The target is the Myb-like domain-containing protein from rosids, possibly one domain of it.

Target sequence: MARGRSMRAPRMRWTSSLHAQFVHAVELLGGHERATPKSVLELMDVKDLTLAHVKSHLQMFRAHKTTEKPAASPGN

Starting binder sequence: PDFRYRLEVLREFARESRNLRLLYEVAEELYREVLRELEREGDGGELRRILRELRRIISILARRIRDDDN

Co-folded model of the target and the binder:
Amino acid sequence: MARGRSMRAPRMRWTSSLHAQFVHAVELLGGHERATPKSVLELMDVKDLTLAHVKSHLQMFRAHKTTEKPAASPGN
Amino acid sequence: PDFRYRLEVLREFARESRNLRLLYEVAEELYREVLRELEREGDGGELRRILRELRRIISILARRIRDDDN
């Protein structure tokens, strides 16, 4: 059975150090709305980190941002 | 936008010599973004400094890409 397209990677341990690297990459790319999983993956360049890992983490990161209102002035 | 923060993060990635082609594209995008903000605001001391520093980083990355492709 071929799983060439969308392979489920083993679960990834997102340590606080790894997450910090992720946040730096996202911010450099202009924030979570502009960052793509591919660009984040390539910037991080972490062994065994896959596109699926980053895509899932980015989706979760975005969801957290929309439910937690930032302390930075919402302005409107 | 925290352009100074993004510039410092870019410097850090550039020092680590990660994916130089991607860093070059990211630096070019950031440059255009800062330039657009400078033209919109018209108040430009800090933004002009950031543009000068970005141009320098872009030049360094371009040179390293040439050396790597040599």

The structures and the verdicts on binding below are all computed; no experiment stands behind them.

## Trial 1: Arg18Phe and Glu29Ser

Problem: Is the pair Arg18Phe (in the loop after the binder's helix 1) and Glu29Ser (on helix 2) expected to increase the affinity of the binder for the target?

Solution: No; a decrease is expected. In the starting design, Arg18 only grazes the target's Asp45, and Glu29 only grazes the target's Arg34. The variant has no reliable modelled placement, so its new contacts can't be read. Both mutations remove a charge that sits near an opposite one, which may contribute, though the pair can't be separated. The starting design remains the working design.

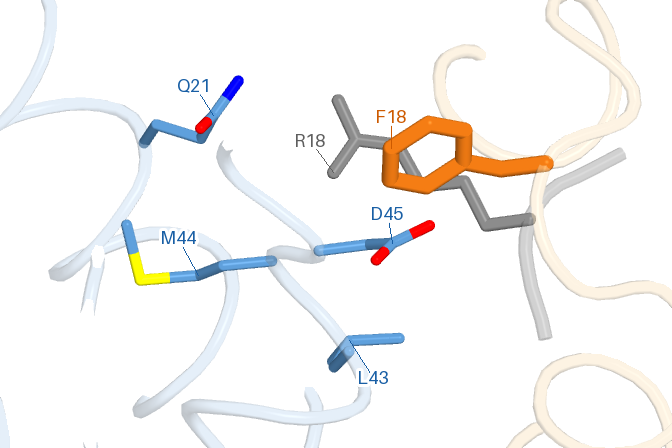
Close-up of Arg18Phe, with the old side chain in gray, the new one in orange and the target's Gln21, Leu43, Met44 and Asp45 in blue. Here and below, any dashes link polar atoms that lie close in one sampled model; only those that persist from model to model count as bonds in the text.

## Trial 2: Phe13Ala

Problem: Imagine a version of this binder that differs from the working design only by Phe13Ala, on helix 1. How would its affinity for the target compare?

Solution: Far lower affinity is predicted. Phe13 packs against four target residues: His24, Ala25, Leu28 and Leu43. The variant can't be placed with confidence, but alanine is much smaller, so it probably can't fill the space that the aromatic ring occupies. Phe13 stays.

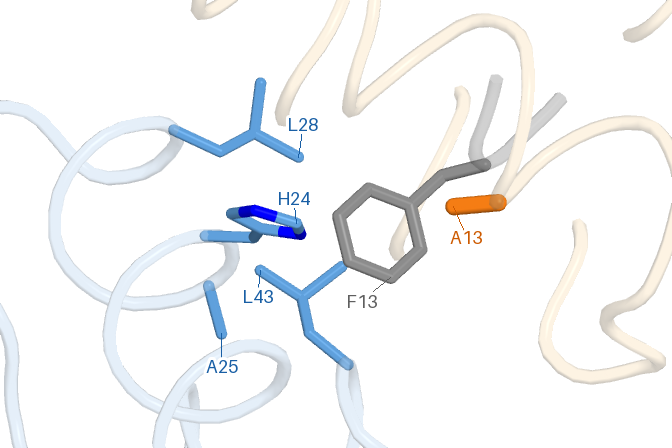
Close-up of Phe13Ala with the target's His24, Ala25, Leu28 and Leu43.

## Trial 3: Tyr5Arg and Glu29Arg

Problem: True or false: Tyr5Arg on helix 1, together with Glu29Arg on helix 2, strengthens binding to the target.

Solution: True; binding is predicted to improve. Tyr5 hydrogen-bonds to the target's His24 and packs on its Glu27. Arg5 gives those up for a salt bridge with Glu27, a pairing of opposite charges that plausibly helps. Arg29 is less obviously useful, since it lies near the target's Arg34, which is also positive. The gain belongs to the pair, and both mutations are carried forward.

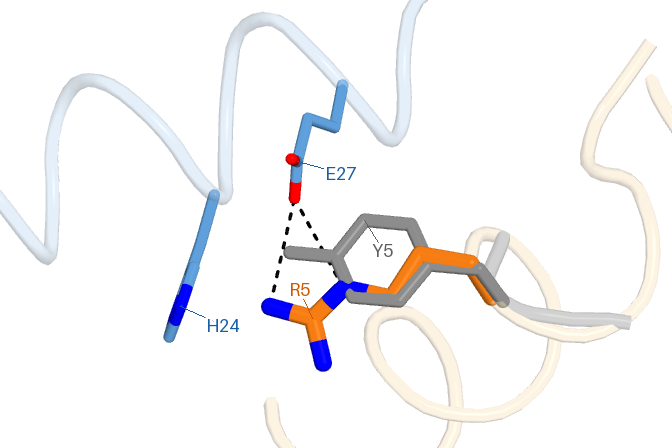
Close-up of Tyr5Arg with the target's His24 and Glu27.

## Trial 4: Leu10Met, Ser17Met and Arg18Tyr

Problem: If we introduced Leu10Met on helix 1 with Ser17Met and Arg18Tyr in the loop that follows, should we expect the binder to improve?

Solution: No, expect a large decline. In the working design Leu10 packs on the target's Leu28, Arg18 forms a salt bridge with the target's Asp45, and Ser17 has no steady contact. The model can't settle the variant on the target. Tyrosine carries no positive charge to pair with Asp45, a likely part of the loss, but the three mutations can't be told apart. None is kept.

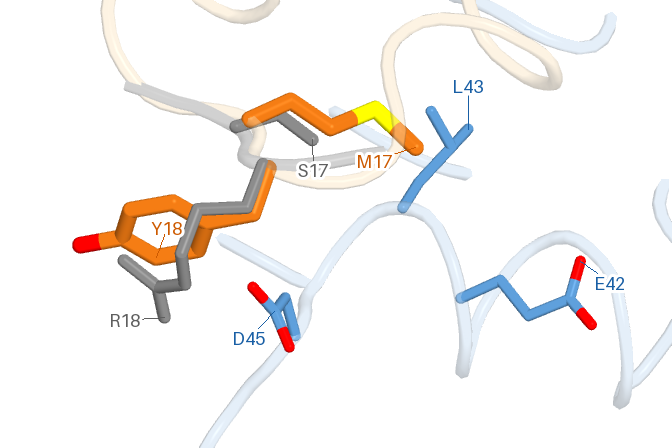
Close-up of Arg18Tyr and Ser17Met, the variant laid onto the earlier design's pose, with the target's Glu42, Leu43 and Asp45.

## Trial 5: Leu30Val

Problem: If Leu30Val were made on helix 2, would binding to the target suffer?

Solution: Yes, binding is predicted to suffer. The contacts don't show why. Leu30 has no steady contact with the target, while Val30 just reaches the target's Leu28, and the binder's Arg6 even gains packing on the target's Glu27 and Leu28. The working design keeps Leu30.

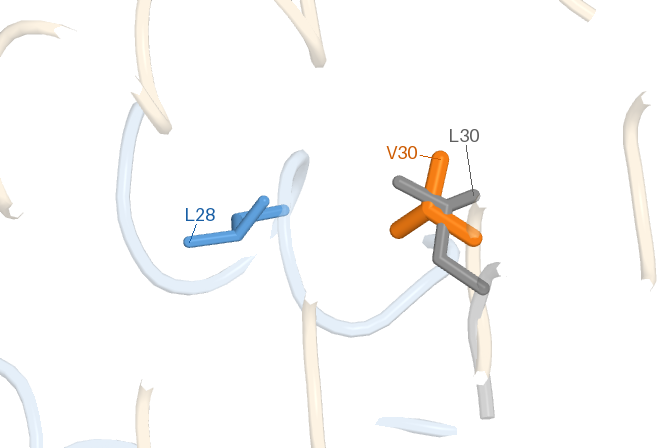
Close-up of Leu30Val with the target's Leu28.

## Trial 6: Arg6Glu

Problem: Is Arg6Glu, on helix 1, expected to increase the affinity of the binder for the target?

Solution: No; a large decrease is expected. The side chain of Arg6 hydrogen-bonds to the target's backbone at Glu27 and Leu28, despite lying near the like-charged Arg34. Glu6 keeps only a faint touch on Leu28. Elsewhere, the binder's Leu10 loses its packing on Leu28, and its Glu33 loses a salt bridge with Arg34. The reversed charge now sits close to the target's negative Glu27, a probable source of trouble. Arg6 stays.

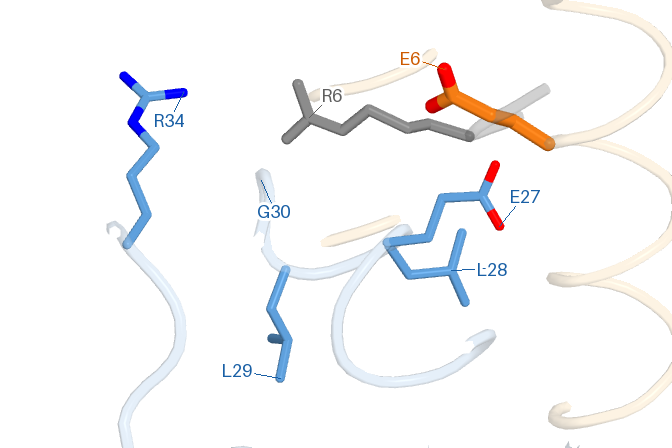
Close-up of Arg6Glu with the target's Glu27, Leu28, Leu29, Gly30 and Arg34.

## Trial 7: Leu22Val

Problem: Imagine a binder that differs from the working design only by Leu22Val, near the start of helix 2. How would its affinity for the target compare?

Solution: Higher affinity is predicted. Both side chains pack on the target's Glu42 and Leu43, so the direct contacts hardly change. Around them, the binder's Arg6 gains packing on Leu28, Asn19 gains packing on Asp45, and Arg29 is no longer close to the like-charged Arg34. Perhaps the slightly smaller valine simply fits better here. Leu22Val joins the working design.

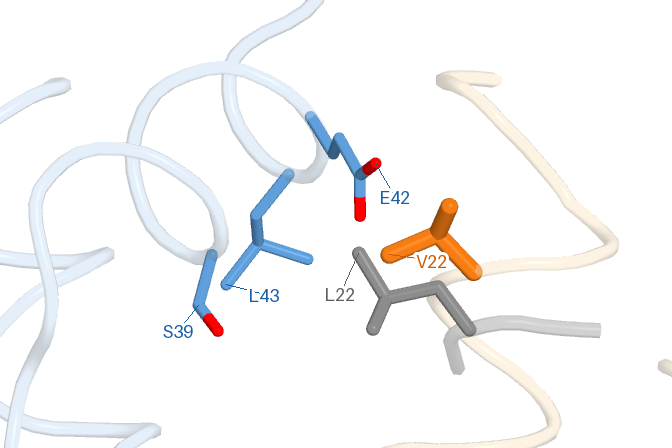
Close-up of Leu22Val with the target's Ser39, Glu42 and Leu43.

## Trial 8: Asn19Ser

Problem: True or false: Asn19Ser, in the loop between helices 1 and 2, strengthens binding to the target.

Solution: False; binding is predicted to be essentially unchanged. Asn19 packs on the target's Asp45. Ser19 hydrogen-bonds to Asp45 and to the backbone of Glu42, but the binder's Arg18 loses its hydrogen bond to the backbone of Met44. These gains and losses may roughly cancel, both residues being small and polar. The working design keeps Asn19.

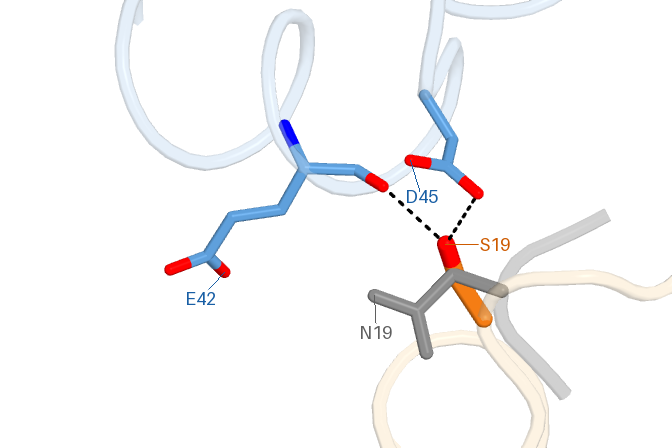
Close-up of Asn19Ser with the target's Glu42 and Asp45.

## Trial 9: Arg11Lys and Glu46Asp

Problem: If we introduced Arg11Lys on helix 1 and Glu46Asp on helix 3, should we expect the binder to improve?

Solution: No, expect no meaningful change. None of these side chains, old or new, has a steady contact with the target, and each swap preserves the charge. The one recorded difference is elsewhere: Arg18 loses its hydrogen bond to the backbone of the target's Met44, without a visible penalty. The working design is unchanged.

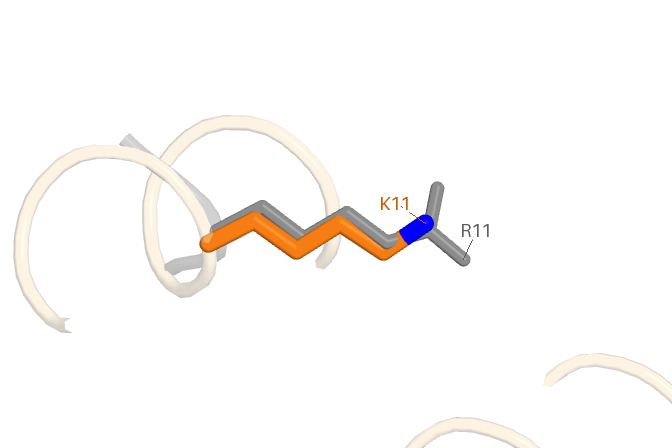
Close-up of Arg11Lys, where no target residue is close enough to be drawn.

## Trial 10: Glu25Arg and Arg48Leu

Problem: If Glu25Arg on helix 2 and Arg48Leu on helix 3 were made, would binding to the target suffer?

Solution: No, it is predicted to hold steady. Here the charges do change, but again neither position has a steady contact with the target before or after. That distance probably explains the indifference. The binder's Arg29 does move near the target's like-charged Arg34, with no clear cost. Neither mutation is carried forward.

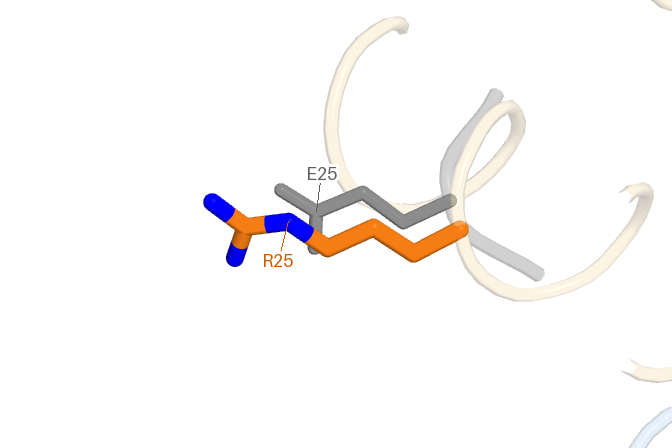
Close-up of Glu25Arg, where no target residue is close enough to be drawn.

## Trial 11: Arg6Met

Problem: Is Arg6Met, on helix 1, expected to increase the affinity of the binder for the target?

Solution: No; a large decrease is expected. Arg6 packs on the target's Leu28 and Gly30, and its side chain hydrogen-bonds to the backbone of Leu28. Met6 still packs, on Glu27 and Leu28, but the hydrogen bond is gone. The binder's Arg5 also loses its salt bridge with Glu27, and Phe13 its packing on His24. Greasy contact alone seems a poor substitute for arginine's polar reach. Arg6 stays.

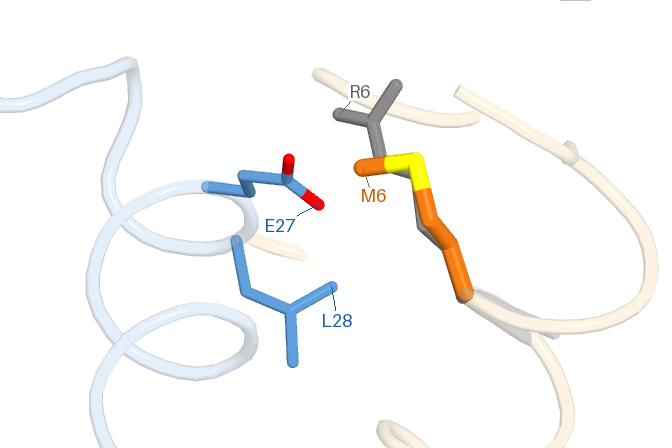
Close-up of Arg6Met, the old binder laid onto the new pose, with the target's Glu27 and Leu28.

## Trial 12: Val26Met, Arg29Ser and Glu33Gln

Problem: Imagine a binder that differs from the working design only by three mutations on helix 2: Val26Met, Arg29Ser and Glu33Gln. How would its affinity for the target compare?

Solution: Far lower affinity is predicted. Val26 packs on the target's Leu28 and Leu29; Met26 keeps Leu29 but exchanges Leu28 for Ser39. Position 29 has no steady contact either way. Glu33 has a salt bridge with the target's Arg34, whereas Gln33, being uncharged, only brushes it. Losing that charge pair is a reasonable suspect, but the trial doesn't isolate it. All three mutations are dropped.

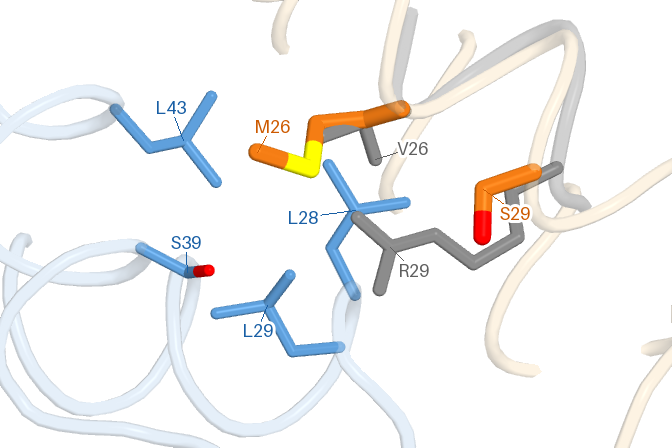
Close-up of Val26Met and Arg29Ser with the target's Leu28, Leu29, Ser39 and Leu43.

## Trial 13: Arg5Lys, Val22His and Arg29Leu

Problem: True or false: Arg5Lys on helix 1, with Val22His and Arg29Leu on helix 2, strengthens binding to the target.

Solution: False; binding is predicted to get weaker. The contacts alone would suggest otherwise. Lys5 keeps the salt bridge with the target's Glu27. His22 still packs on Glu42 and Leu43, and adds packing on Ser39 plus hydrogen bonds to Glu42 and to the backbone of Ser39. Position 29 has no steady contact before or after. The decline is therefore unexplained, and the working design stands.

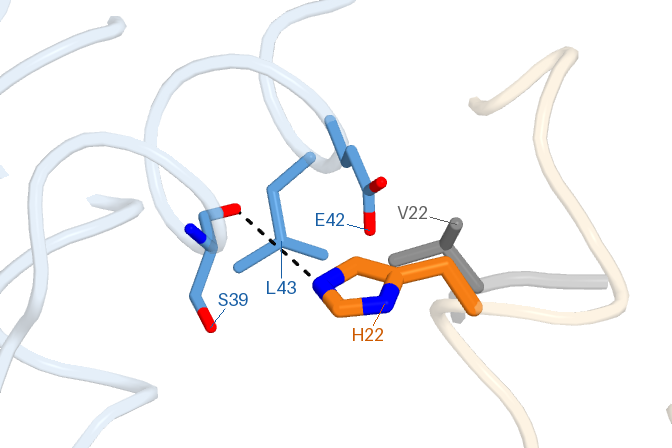
Close-up of Val22His with the target's Ser39, Glu42 and Leu43.

## Trial 14: Val9Leu, Phe13His and Arg18Leu

Problem: If we introduced Val9Leu and Phe13His on helix 1 and Arg18Leu in the loop, should we expect the binder to improve?

Solution: No, expect a large decline. Leu9 actually widens its packing, from the target's His24 alone to His24, Glu27 and Leu28. Phe13, however, packs on four target residues, and His13 keeps only Leu28. Arg18 loses hydrogen bonds to Gln21 and to the backbone of Met44, leaving Leu18 with faint touches on Leu43 and Asp45. Histidine's smaller, more polar ring likely suits the greasy site less well, though the blame may be shared. Nothing is carried forward.

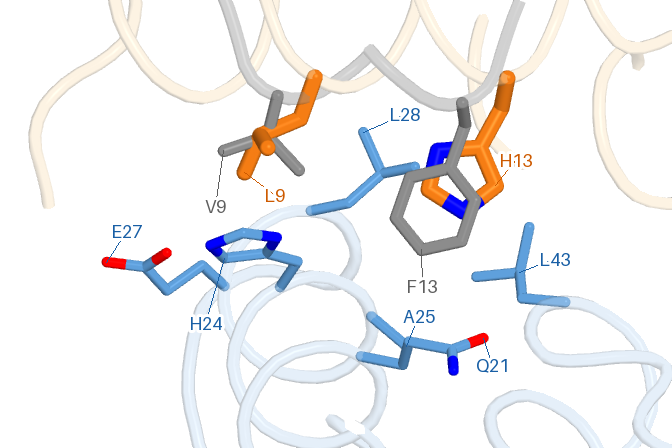
Close-up of Phe13His and Val9Leu with the target's Gln21, His24, Ala25, Glu27, Leu28 and Leu43.

## Trial 15: Arg5Ile and Arg6His

Problem: If the neighbours Arg5Ile and Arg6His were made on helix 1, would binding to the target suffer?

Solution: Yes, binding is predicted to suffer badly. Arg5 holds a salt bridge with the target's Glu27; Arg6 packs on Leu28 and Gly30 and hydrogen-bonds to the backbone of Leu28. No dependable placement emerges for the variant. Isoleucine has no charge to offer Glu27, which probably matters, but the two mutations can't be judged separately. Both arginines stay.

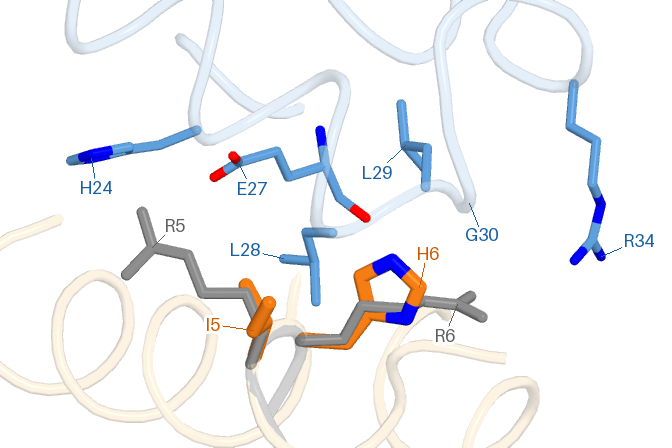
Close-up of Arg6His and Arg5Ile, the variant laid onto the earlier design's pose, with the target's His24, Glu27, Leu28, Leu29, Gly30 and Arg34.

## Trial 16: Leu30Lys

Problem: Is Leu30Lys, on helix 2, expected to increase the affinity of the binder for the target?

Solution: No; a large decrease is expected. Leu30 makes only a light touch on the target's Leu28, so lost contact is a thin explanation, and the variant's own placement is too uncertain to read. Putting a charge where a greasy side chain sat may be the problem. Leu30 stays.

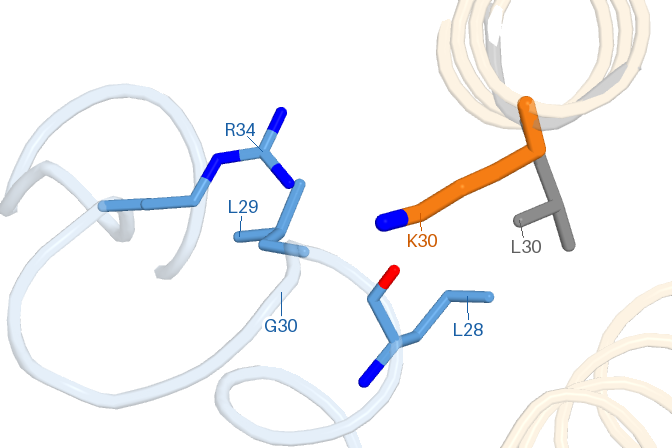
Close-up of Leu30Lys, the variant laid onto the earlier design's pose, with the target's Leu28, Leu29, Gly30 and Arg34.

## Trial 17: Ser17Lys, Leu20Tyr and Leu47Lys

Problem: Imagine a binder that differs from the working design only by Ser17Lys in the loop, Leu20Tyr on helix 2 and Leu47Lys on helix 3. How would its affinity for the target compare?

Solution: Higher affinity is predicted. Ser17 has no steady contact, while Lys17 hydrogen-bonds to the target's Gln21 and to the backbone of Met44. Tyr20 and Lys47, like the leucines they replace, have none. Other binder residues gain hydrogen bonds too: Arg5 to His24, Asn19 to the backbone of Leu43, and Arg29 to the backbone of Leu29. Against that, Arg6 loses its packing on Gly30, and Arg18 its bond to Met44's backbone. Lysine's longer, polar side chain plausibly helps, but the credit belongs to the set. All three mutations enter the working design.

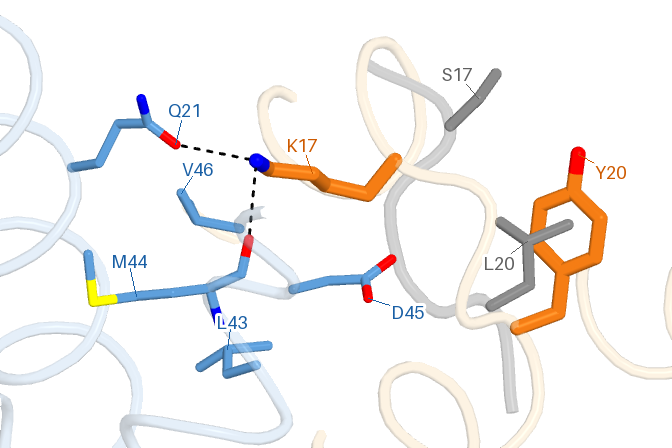
Close-up of Ser17Lys and Leu20Tyr with the target's Gln21, Leu43, Met44, Asp45 and Val46.

## Trial 18: Val9Pro

Problem: True or false: Val9Pro, on helix 1, strengthens binding to the target.

Solution: False; binding is predicted to be essentially unchanged. Both side chains pack on the target's His24 and Leu28, and both are small and nonpolar, which may be why little is lost. Nearby, Arg5 gives up its hydrogen bond to His24 while Glu12 gains one, and Arg6 regains packing on Gly30. The working design keeps Val9.

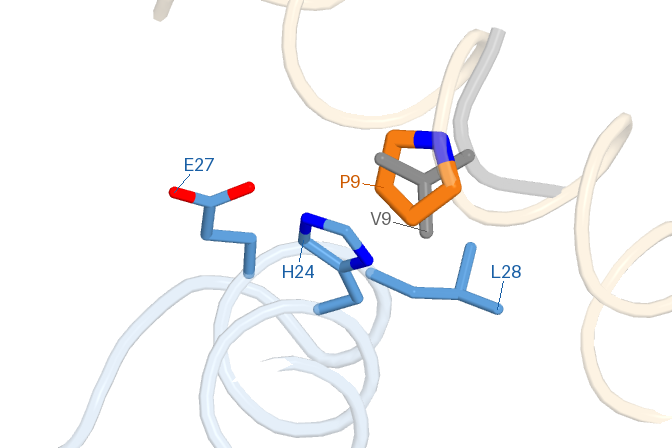
Close-up of Val9Pro with the target's His24, Glu27 and Leu28.

## What this target wants from a binder

The best design overall is the one reached in trial 17. It carries Tyr5Arg, Ser17Lys, Leu20Tyr, Leu22Val, Glu29Arg and Leu47Lys, and is predicted to bind far better than the start.

Final binder sequence: PDFRRRLEVLREFAREKRNYRVLYEVAERLYREVLRELEREGDGGEKRRILRELRRIISILARRIRDDDN

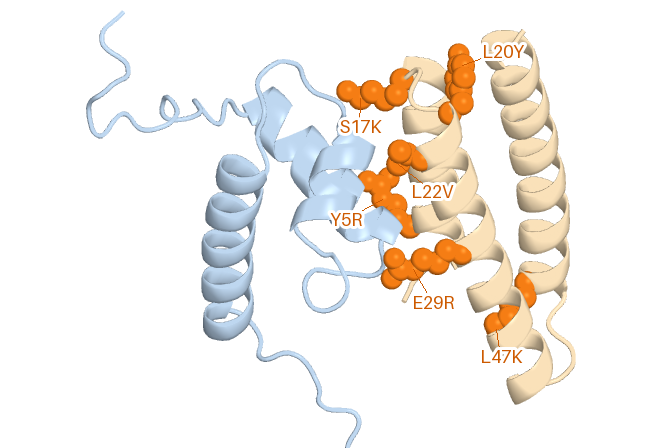
The whole final complex, with the target in pale blue, the binder in pale orange and the side chains that differ from the start as orange spheres.

What do the predictions favor? First, a large aromatic at position 13, set among the target's His24, Ala25, Leu28 and Leu43. Alanine alone is very costly there, and histidine appears in a set that fails badly.

Second, arginine at position 6, which combines packing on Leu28 with a hydrogen bond to its backbone. Glutamate and methionine each fail badly alone. At position 5, a positive charge facing Glu27 looks useful, though every trial there came with other mutations.

Third, modest greasy side chains on helix 2. Valine at 22 is favored over leucine, and Val26 packs on Leu28 and Leu29. Leucine at 30 is worth keeping despite its scant contact: valine is worse and lysine far worse. At 33, glutamate pairs with Arg34, and the set that removes its charge does much worse.

Fourth, a polar loop near Gln21, Glu42, Met44 and Asp45. Lysine at 17 belongs to an improving set, and asparagine or serine serves about equally at 19. Replacing Arg18 with phenylalanine, tyrosine or leucine never helps, always in company with other mutations.

Avoid, then, shrinking Phe13, removing Arg6 or placing a charge at 30. Positions with no steady target contact, such as 11, 25, 46 and 48, tolerate the changes tried, but Leu30 warns that missing contact doesn't guarantee freedom.